Client: These are the sequences of an antibody Fv and its target, a WhiB family transcriptional regulator from Streptomyces.

Target: MTATDLAPWPRLTGSEPCRAPDADPEDWTGTLKQRAKGKEECLANCPEATRKQCLAWALDHPTSAGSGIWAGTSYSDRRRLRELRAAATD

Starting design: VH: QVQLQQSGPGLVKPSQTLSLTCTVAGGPVSSRGVVNSWIRQPAGKGLEWIGRIAYGGDTDYNPSLKSRVTISVDTSKNQFSLRLSSVTAEDTAVYYCARLRNIRFGPDRVIDVWGKGTTVTVSS VL: AIRMTQSPSSLSASVGDRVTITCQASQDIEINLNWYQQKPGKAPKLLIYVADNLYTGVPSRFSGSGFGTDFTFTISSLQPEDIATYYCQQDNDVPFTFGQGTKLEIK

Predicted complex (target, then binder):
Amino acid sequence: MTATDLAPWPRLTGSEPCRAPDADPEDWTGTLKQRAKGKEECLANCPEATRKQCLAWALDHPTSAGSGIWAGTSYSDRRRLRELRAAATD
Amino acid sequence: QVQLQQSGPGLVKPSQTLSLTCTVAGGPVSSRGVVNSWIRQPAGKGLEWIGRIAYGGDTDYNPSLKSRVTISVDTSKNQFSLRLSSVTAEDTAVYYCARLRNIRFGPDRVIDVWGKGTTVTVSS
Amino acid sequence: AIRMTQSPSSLSASVGDRVTITCQASQDIEINLNWYQQKPGKAPKLLIYVADNLYTGVPSRFSGSGFGTDFTFTISSLQPEDIATYYCQQDNDVPFTFGQGTKLEIK
Repeated sequence: MTATDLAPWPRLTGSEPCRAPDADPEDWTGTLKQRAKGKEECLANCPEATRKQCLAWALDHPTSAGSGIWAGTSYSDRRRLRELRAAATD
Repeated sequence: QVQLQQSGPGLVKPSQTLSLTCTVAGGPVSSRGVVNSWIRQPAGKGLEWIGRIAYGGDTDYNPSLKSRVTISVDTSKNQFSLRLSSVTAEDTAVYYCARLRNIRFGPDRVIDVWGKGTTVTVSS
Repeated sequence: AIRMTQSPSSLSASVGDRVTITCQASQDIEINLNWYQQKPGKAPKLLIYVADNLYTGVPSRFSGSGFGTDFTFTISSLQPEDIATYYCQQDNDVPFTFGQGTKLEIK
């Protein structure tokens, strides 16, 4: 399919851990130790439906997702997932 | 628009403590996504990361300097500071403060600002 | 600590040349790699962050690429004002570390 089928920005409710009033965005984008903390928060406390939308968006927008934690995934996780997805569709 | 203004002495005697201050203009010294850092550069040589202080007060220091370094924030003066104890001639360098601000959603957005540097000489 | 090795340590090129500088990390840093320019007597300036993102106000002749351990910085058409020393820097894990620098001169 074409670029017009890219996953849309997730529909967030505001209860996600990355949106908490005291959350530091560096815990999703900073050092390895900080990203481990953000990954744990996503997996433990983010609703599954939100994580699915978040991951779909991040896989379709690799430059925008960058080095950050999205849906509990690292850049390396998403690179591997994109490679698997591409192999399956070809 | 954020600017960093460095202050502190240019000459320090061996065994004393080096104290440098970086004043933030055009924004708060501490807010979510902000990391305040110190970096140094001996004359004609490369850059060495000294450490950082993140929002919330967590610090990380270069292990080569760890026991001698303290980085702190004074929100009332809108400043962050470096203290390096027990200095020797090997600590002679230009010292830079730097500030990074990271924005949480969408593409990574980085604002990266450096002070002009303070030349520090450690001389007996 | 993660060691960053730049190549070459120095180079000379003519205005209009394509210039390539490489940076190798001693371990996987994903895309957590920044490129800085430093002119004599001045603080470093961020050019590229997260391996390939052009910092605000940086001319489009500058670019970066790479992931894992191998990274490349390119000036597509060298200009006289590009005389500087260039540093790569990893921010994957503390302590953050810089490459030794590449001094770029115009022939």

How does the antibody sit?

Consultant: Its heavy chain (HC) loops meet target W9, C18, R19 and much of P21 to Q34. Its light chain (LC) meets target T31, L32, R35, G66, S67 and the helix bearing Y75, S76 and R79. Numbering is sequential along each chain. All structures and effects here are computed predictions of the interface, not measurements.

Client: HC F105 in CDR-H3 rests against target W9, C18 and R19. LC E30 in CDR-L1 touches target Y75 and hydrogen-bonds to S76. True or false: HC F105Y with LC E30N costs predicted binding.

Consultant: True, and the loss is large. No reliable placement emerges, so contacts cannot explain it. The added hydroxyl or the missing charge could be responsible.

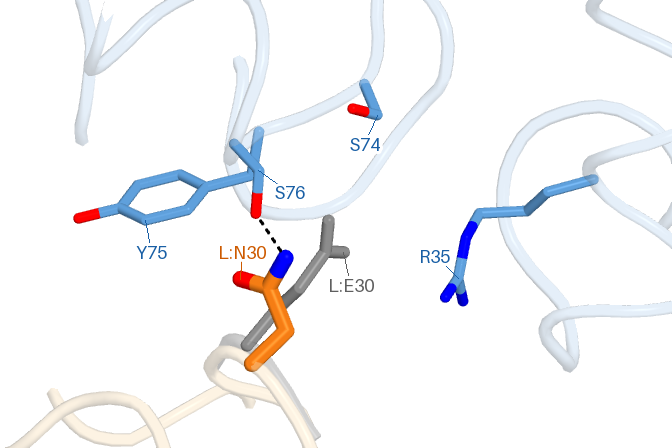
LC E30N near target R35, Y75 and S76, with the old side chain gray, the new one orange and target residues blue. Throughout, dashed lines are the polar contacts of just the one model drawn; a bond that most other predictions lack is treated as absent in the text.

Client: HC R52 in CDR-H2 hydrogen-bonds to target Q34, and LC D93 in CDR-L3 lies against target L32. Does HC R52L with LC D93N reduce the modelled hold?

Consultant: Yes, the modelled hold weakens. HC L52 has no lasting contact, and LC N93 only grazes target L32. Leucine cannot supply arginine's hydrogen bond, a plausible cause, though neither change is isolated.

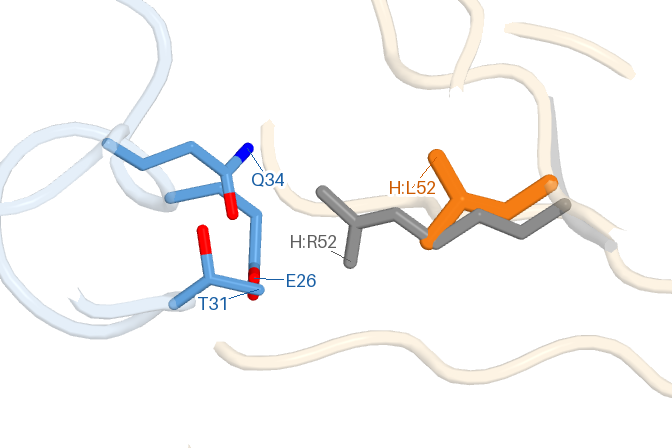
HC R52L with target E26, T31 and Q34.

Client: HC D108 in CDR-H3 has no consistent target contact. Indicate whether HC D108I raises, lowers or preserves predicted binding.

Consultant: It roughly preserves it. Isoleucine settles against target S64 and A65, but such small side chains probably offer little surface to bury. The starting sequence remains the working design.

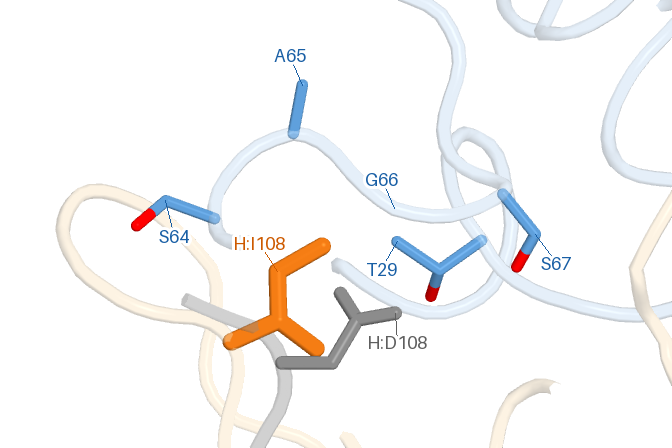
HC D108I with target S64, A65, G66 and S67.

Client: HC I103, in the same loop, also lacks steady contact. What's the predicted outcome of HC I103D with HC D108P?

Consultant: An improvement, and both changes enter the working design. HC P108 meets target S64, while HC D103 stays unengaged. Contacts explain little, since isoleucine also reached that serine without benefit. Proline may stiffen the loop and aspartate may suit an exposed position, but neither earns sole credit.

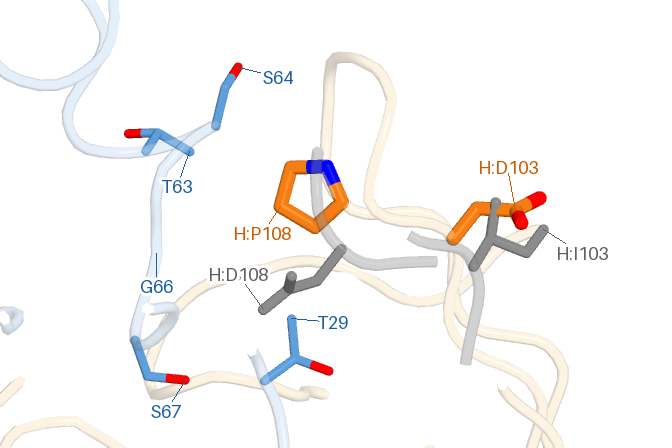
HC D108P and I103D with target T29, T63, S64, G66 and S67.

Client: HC R104 now lies against target W28 and W70 and hydrogen-bonds to the I69 backbone. Describe the shift in predicted affinity from HC R104I.

Consultant: Predicted affinity falls. Isoleucine contacts target P25, W28 and T29, giving up W70 and the backbone bond. The site seems to suit arginine's long reach, aromatic packing and hydrogen-bonding tip better than a short, greasy branch.

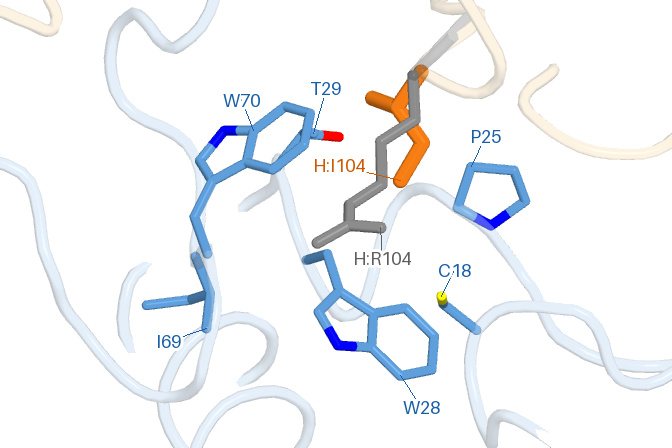
HC R104I with target P25, W28, T29, I69 and W70.

Client: HC R32 in CDR-H1 bonds to the backbone of target A20 and P21 and touches P25, while HC R52 still bonds to target Q34. True or false: HC R32H with HC R52M costs predicted binding.

Consultant: True, heavily. The complex has no trustworthy arrangement to inspect. Removing two long, positive hydrogen-bond donors beside an acidic target stretch is a likely cause, though their shares are unknown.

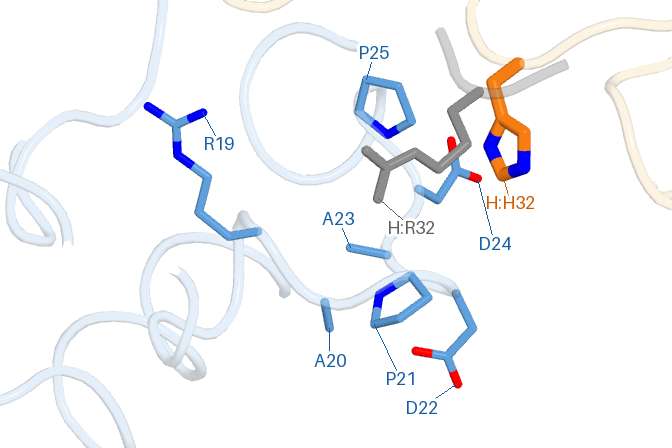
HC R32H with target R19 through P25.

Client: HC P107 brushes target S64, and LC N53 in CDR-L2 brushes target T63. Does HC P107M with LC N53Y loosen the modelled hold?

Consultant: Yes, it is predicted to loosen. Tyrosine packs against target T63, but methionine finds no stable partner and HC P108 leaves target S64. Contacts appear elsewhere too, so the cause is unclear; losing a proline may unsettle CDR-H3.

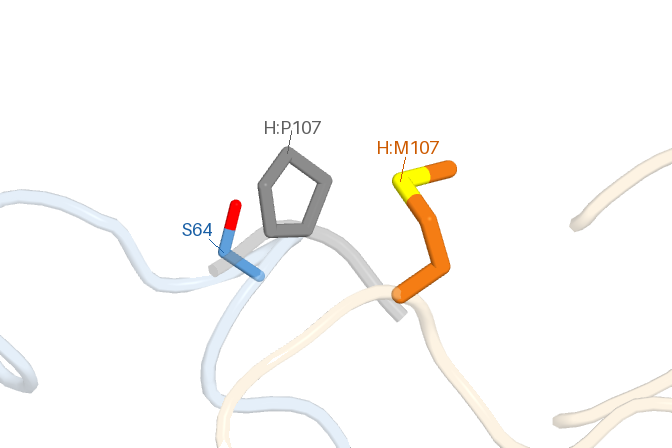
HC P107M with target S64.

Client: HC Y55 in CDR-H2 rests on target D24. Indicate whether HC Y55L raises, lowers or preserves predicted binding.

Consultant: It lowers it. Leucine makes no steady contact here, and the HC G33 backbone loses its bond to target D24. The broad ring probably covers this loop better.

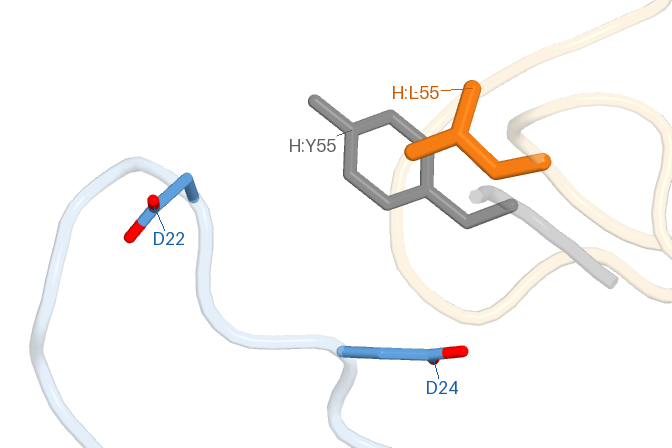
HC Y55L with target D22 and D24.

Client: Back to HC R32, on the target A20 and P21 backbone, and LC N53, just reaching target T63. What's the computed outcome of HC R32Q with LC N53G?

Consultant: A reduction. Glutamine keeps those backbone bonds and adds one to target A23, while glycine loses contact. HC G33 and Y55 both release target D24. Arginine's charge may matter beyond its hydrogen bonds, though the glycine could also be responsible.

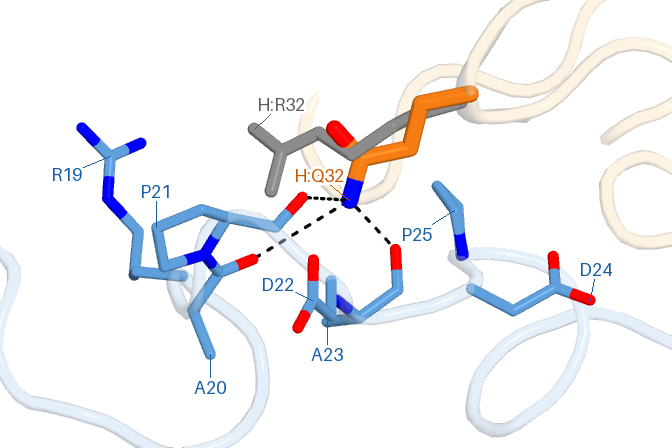
HC R32Q with target R19 through P25.

Client: HC N102 lightly touches target P25, E26 and T29, and LC V50 in CDR-L2 sits against target G66. Describe the shift in predicted affinity from HC N102E with LC V50L.

Consultant: Predicted affinity drops. Glutamate only skims target T29, leucine only skims target G66 and S67, and the target D24 contacts slip again. Repulsion from target E26 or a poorer leucine fit could explain it.

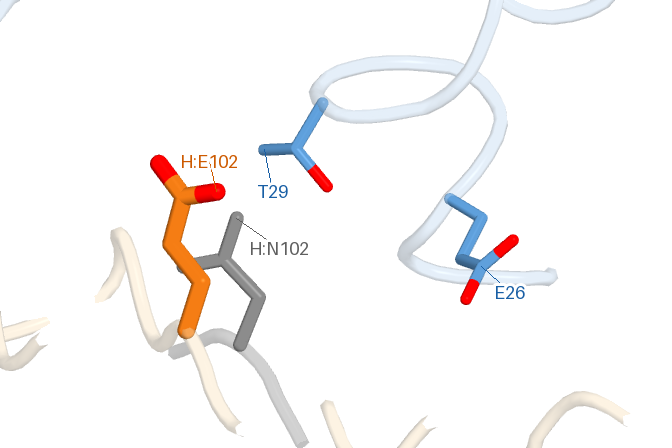
HC N102E with target E26 and T29.

Client: HC A54 in CDR-H2 grazes target D24 and Q34, and HC P107 grazes target S64. True or false: HC A54Q with HC P107A costs predicted binding.

Consultant: False; predicted binding is about the same. Glutamine hydrogen-bonds to target Q34 and alanine brushes target W70, but HC R104 loses its contacts with target W28, I69 and W70. Gain and loss may cancel, and neither change is kept.

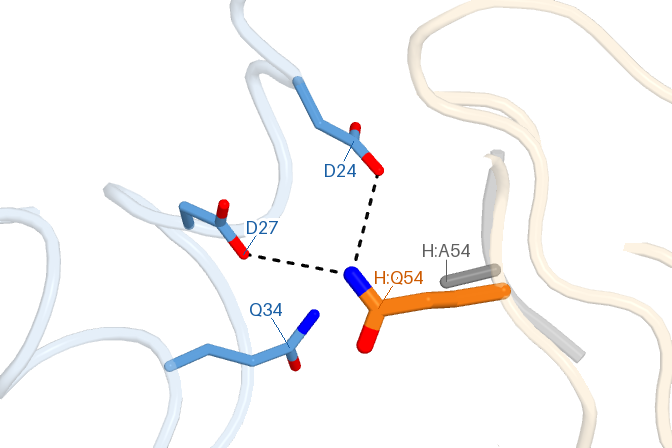
HC A54Q with target D24, D27 and Q34.

Client: HC G106 in CDR-H3 just reaches target W9. Does HC G106T reduce the modelled hold?

Consultant: No, the modelled hold is essentially unaffected. Threonine packs against that tryptophan, so there seems to be room but little to gain. The working design keeps glycine.

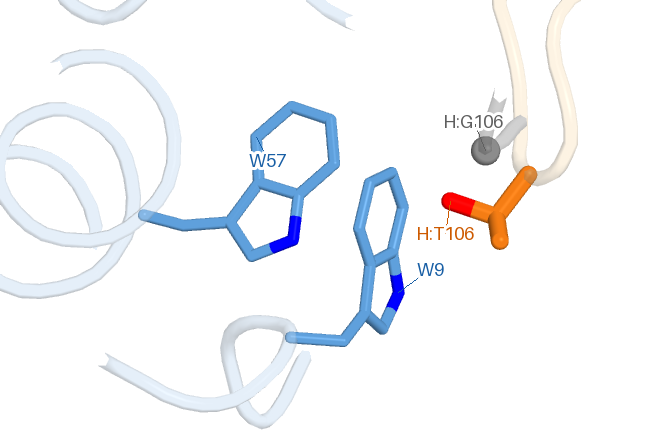
HC G106T with target W9 and W57.

Client: LC N92 in CDR-L3 pairs backbones with target L32 and hydrogen-bonds to target R35. Indicate whether LC N92S raises, lowers or preserves predicted binding.

Consultant: It lowers it. The backbone pairing survives, but the target R35 bond goes, as does the bond from HC G33 to target D24. Serine is probably too short to stand in for the amide.

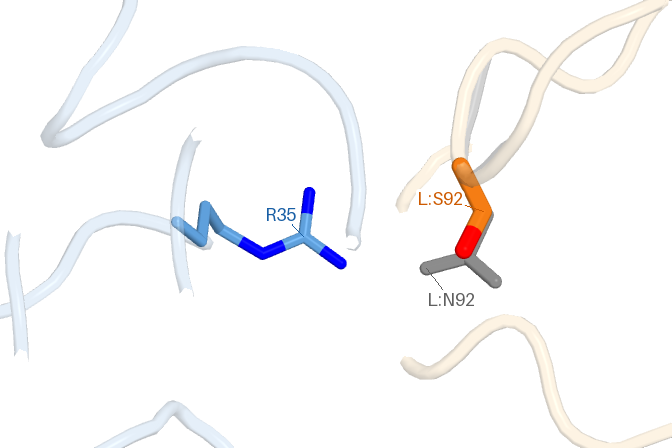
LC N92S with target R35.

Client: HC G56 in CDR-H2 has no persistent target contact. What's the predicted outcome of HC G56H?

Consultant: An improvement, and it joins the working design. Histidine both packs against target D24 and hydrogen-bonds to it, so a polar ring appears to suit this acidic loop. HC R52 gains a salt bridge to target E26 and HC F105 reaches target W70, though some contacts disappear, including the HC G33 bond.

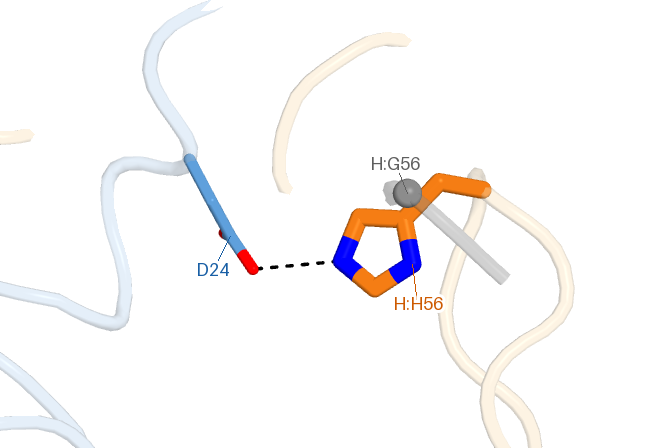
HC G56H with target D24.

Client: HC Y55 now covers target D24 and P25, and HC F105 nestles against target W9, L12 and W70. Describe the shift in predicted affinity from HC Y55L with HC F105Y.

Consultant: Predicted affinity falls. Leucine retains only target D24, tyrosine lies against target R19 instead, and HC H56 loses its target D24 bond. The hydroxyl may suit the hydrophobic patch poorly, but leucine was already unfavorable alone, so tyrosine's share is uncertain.

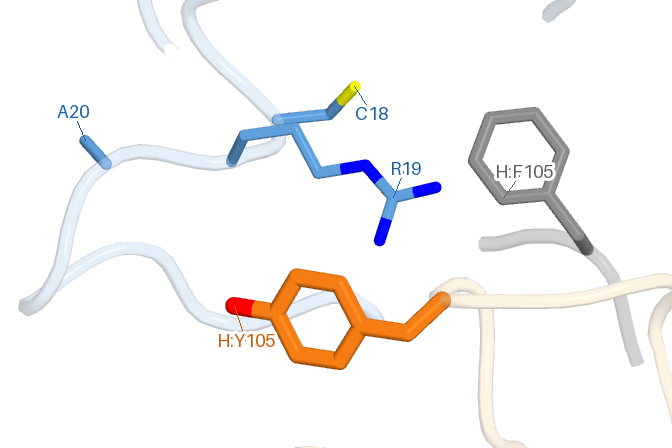
HC F105Y with target C18, R19 and A20, the old binder laid onto the new pose.

Client: Which design is best overall?

Consultant: The one carrying HC G56H, I103D and D108P. It is predicted to bind far better than the start, with moderate confidence in its interface.

Final design: VH: QVQLQQSGPGLVKPSQTLSLTCTVAGGPVSSRGVVNSWIRQPAGKGLEWIGRIAYHGDTDYNPSLKSRVTISVDTSKNQFSLRLSSVTAEDTAVYYCARLRNDRFGPPRVIDVWGKGTTVTVSS VL: AIRMTQSPSSLSASVGDRVTITCQASQDIEINLNWYQQKPGKAPKLLIYVADNLYTGVPSRFSGSGFGTDFTFTISSLQPEDIATYYCQQDNDVPFTFGQGTKLEIK

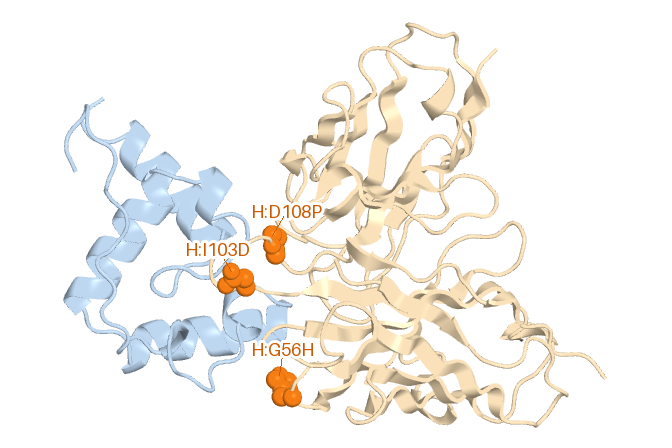
The whole final complex, target pale blue and binder pale orange, with side chains that differ from the start as orange spheres.

Client: What does this target want from a binder?

Consultant: The predictions favor positive and polar groups along target A20 to E26: HC R32 for the backbone, HC R52 for E26 and Q34, and HC H56 beside the ring of HC Y55 for D24. In CDR-H3, they favor long, charged HC R104 at target W28 and I69, hydrophobic HC F105 at target W9, L12 and W70, and the HC D103 and P108 pair. LC N92 offers an amide to target R35, while acidic LC E30 engages target R35 and S76.

They argue against shortening LC N92 or replacing HC Y55 or R104 with aliphatic side chains. Less certainly, since those changes come in pairs, they discourage removing the HC R32 or R52 charge and placing an acid near target E26. Extra packing alone, as at HC positions 106 and 108, brings no clear predicted gain.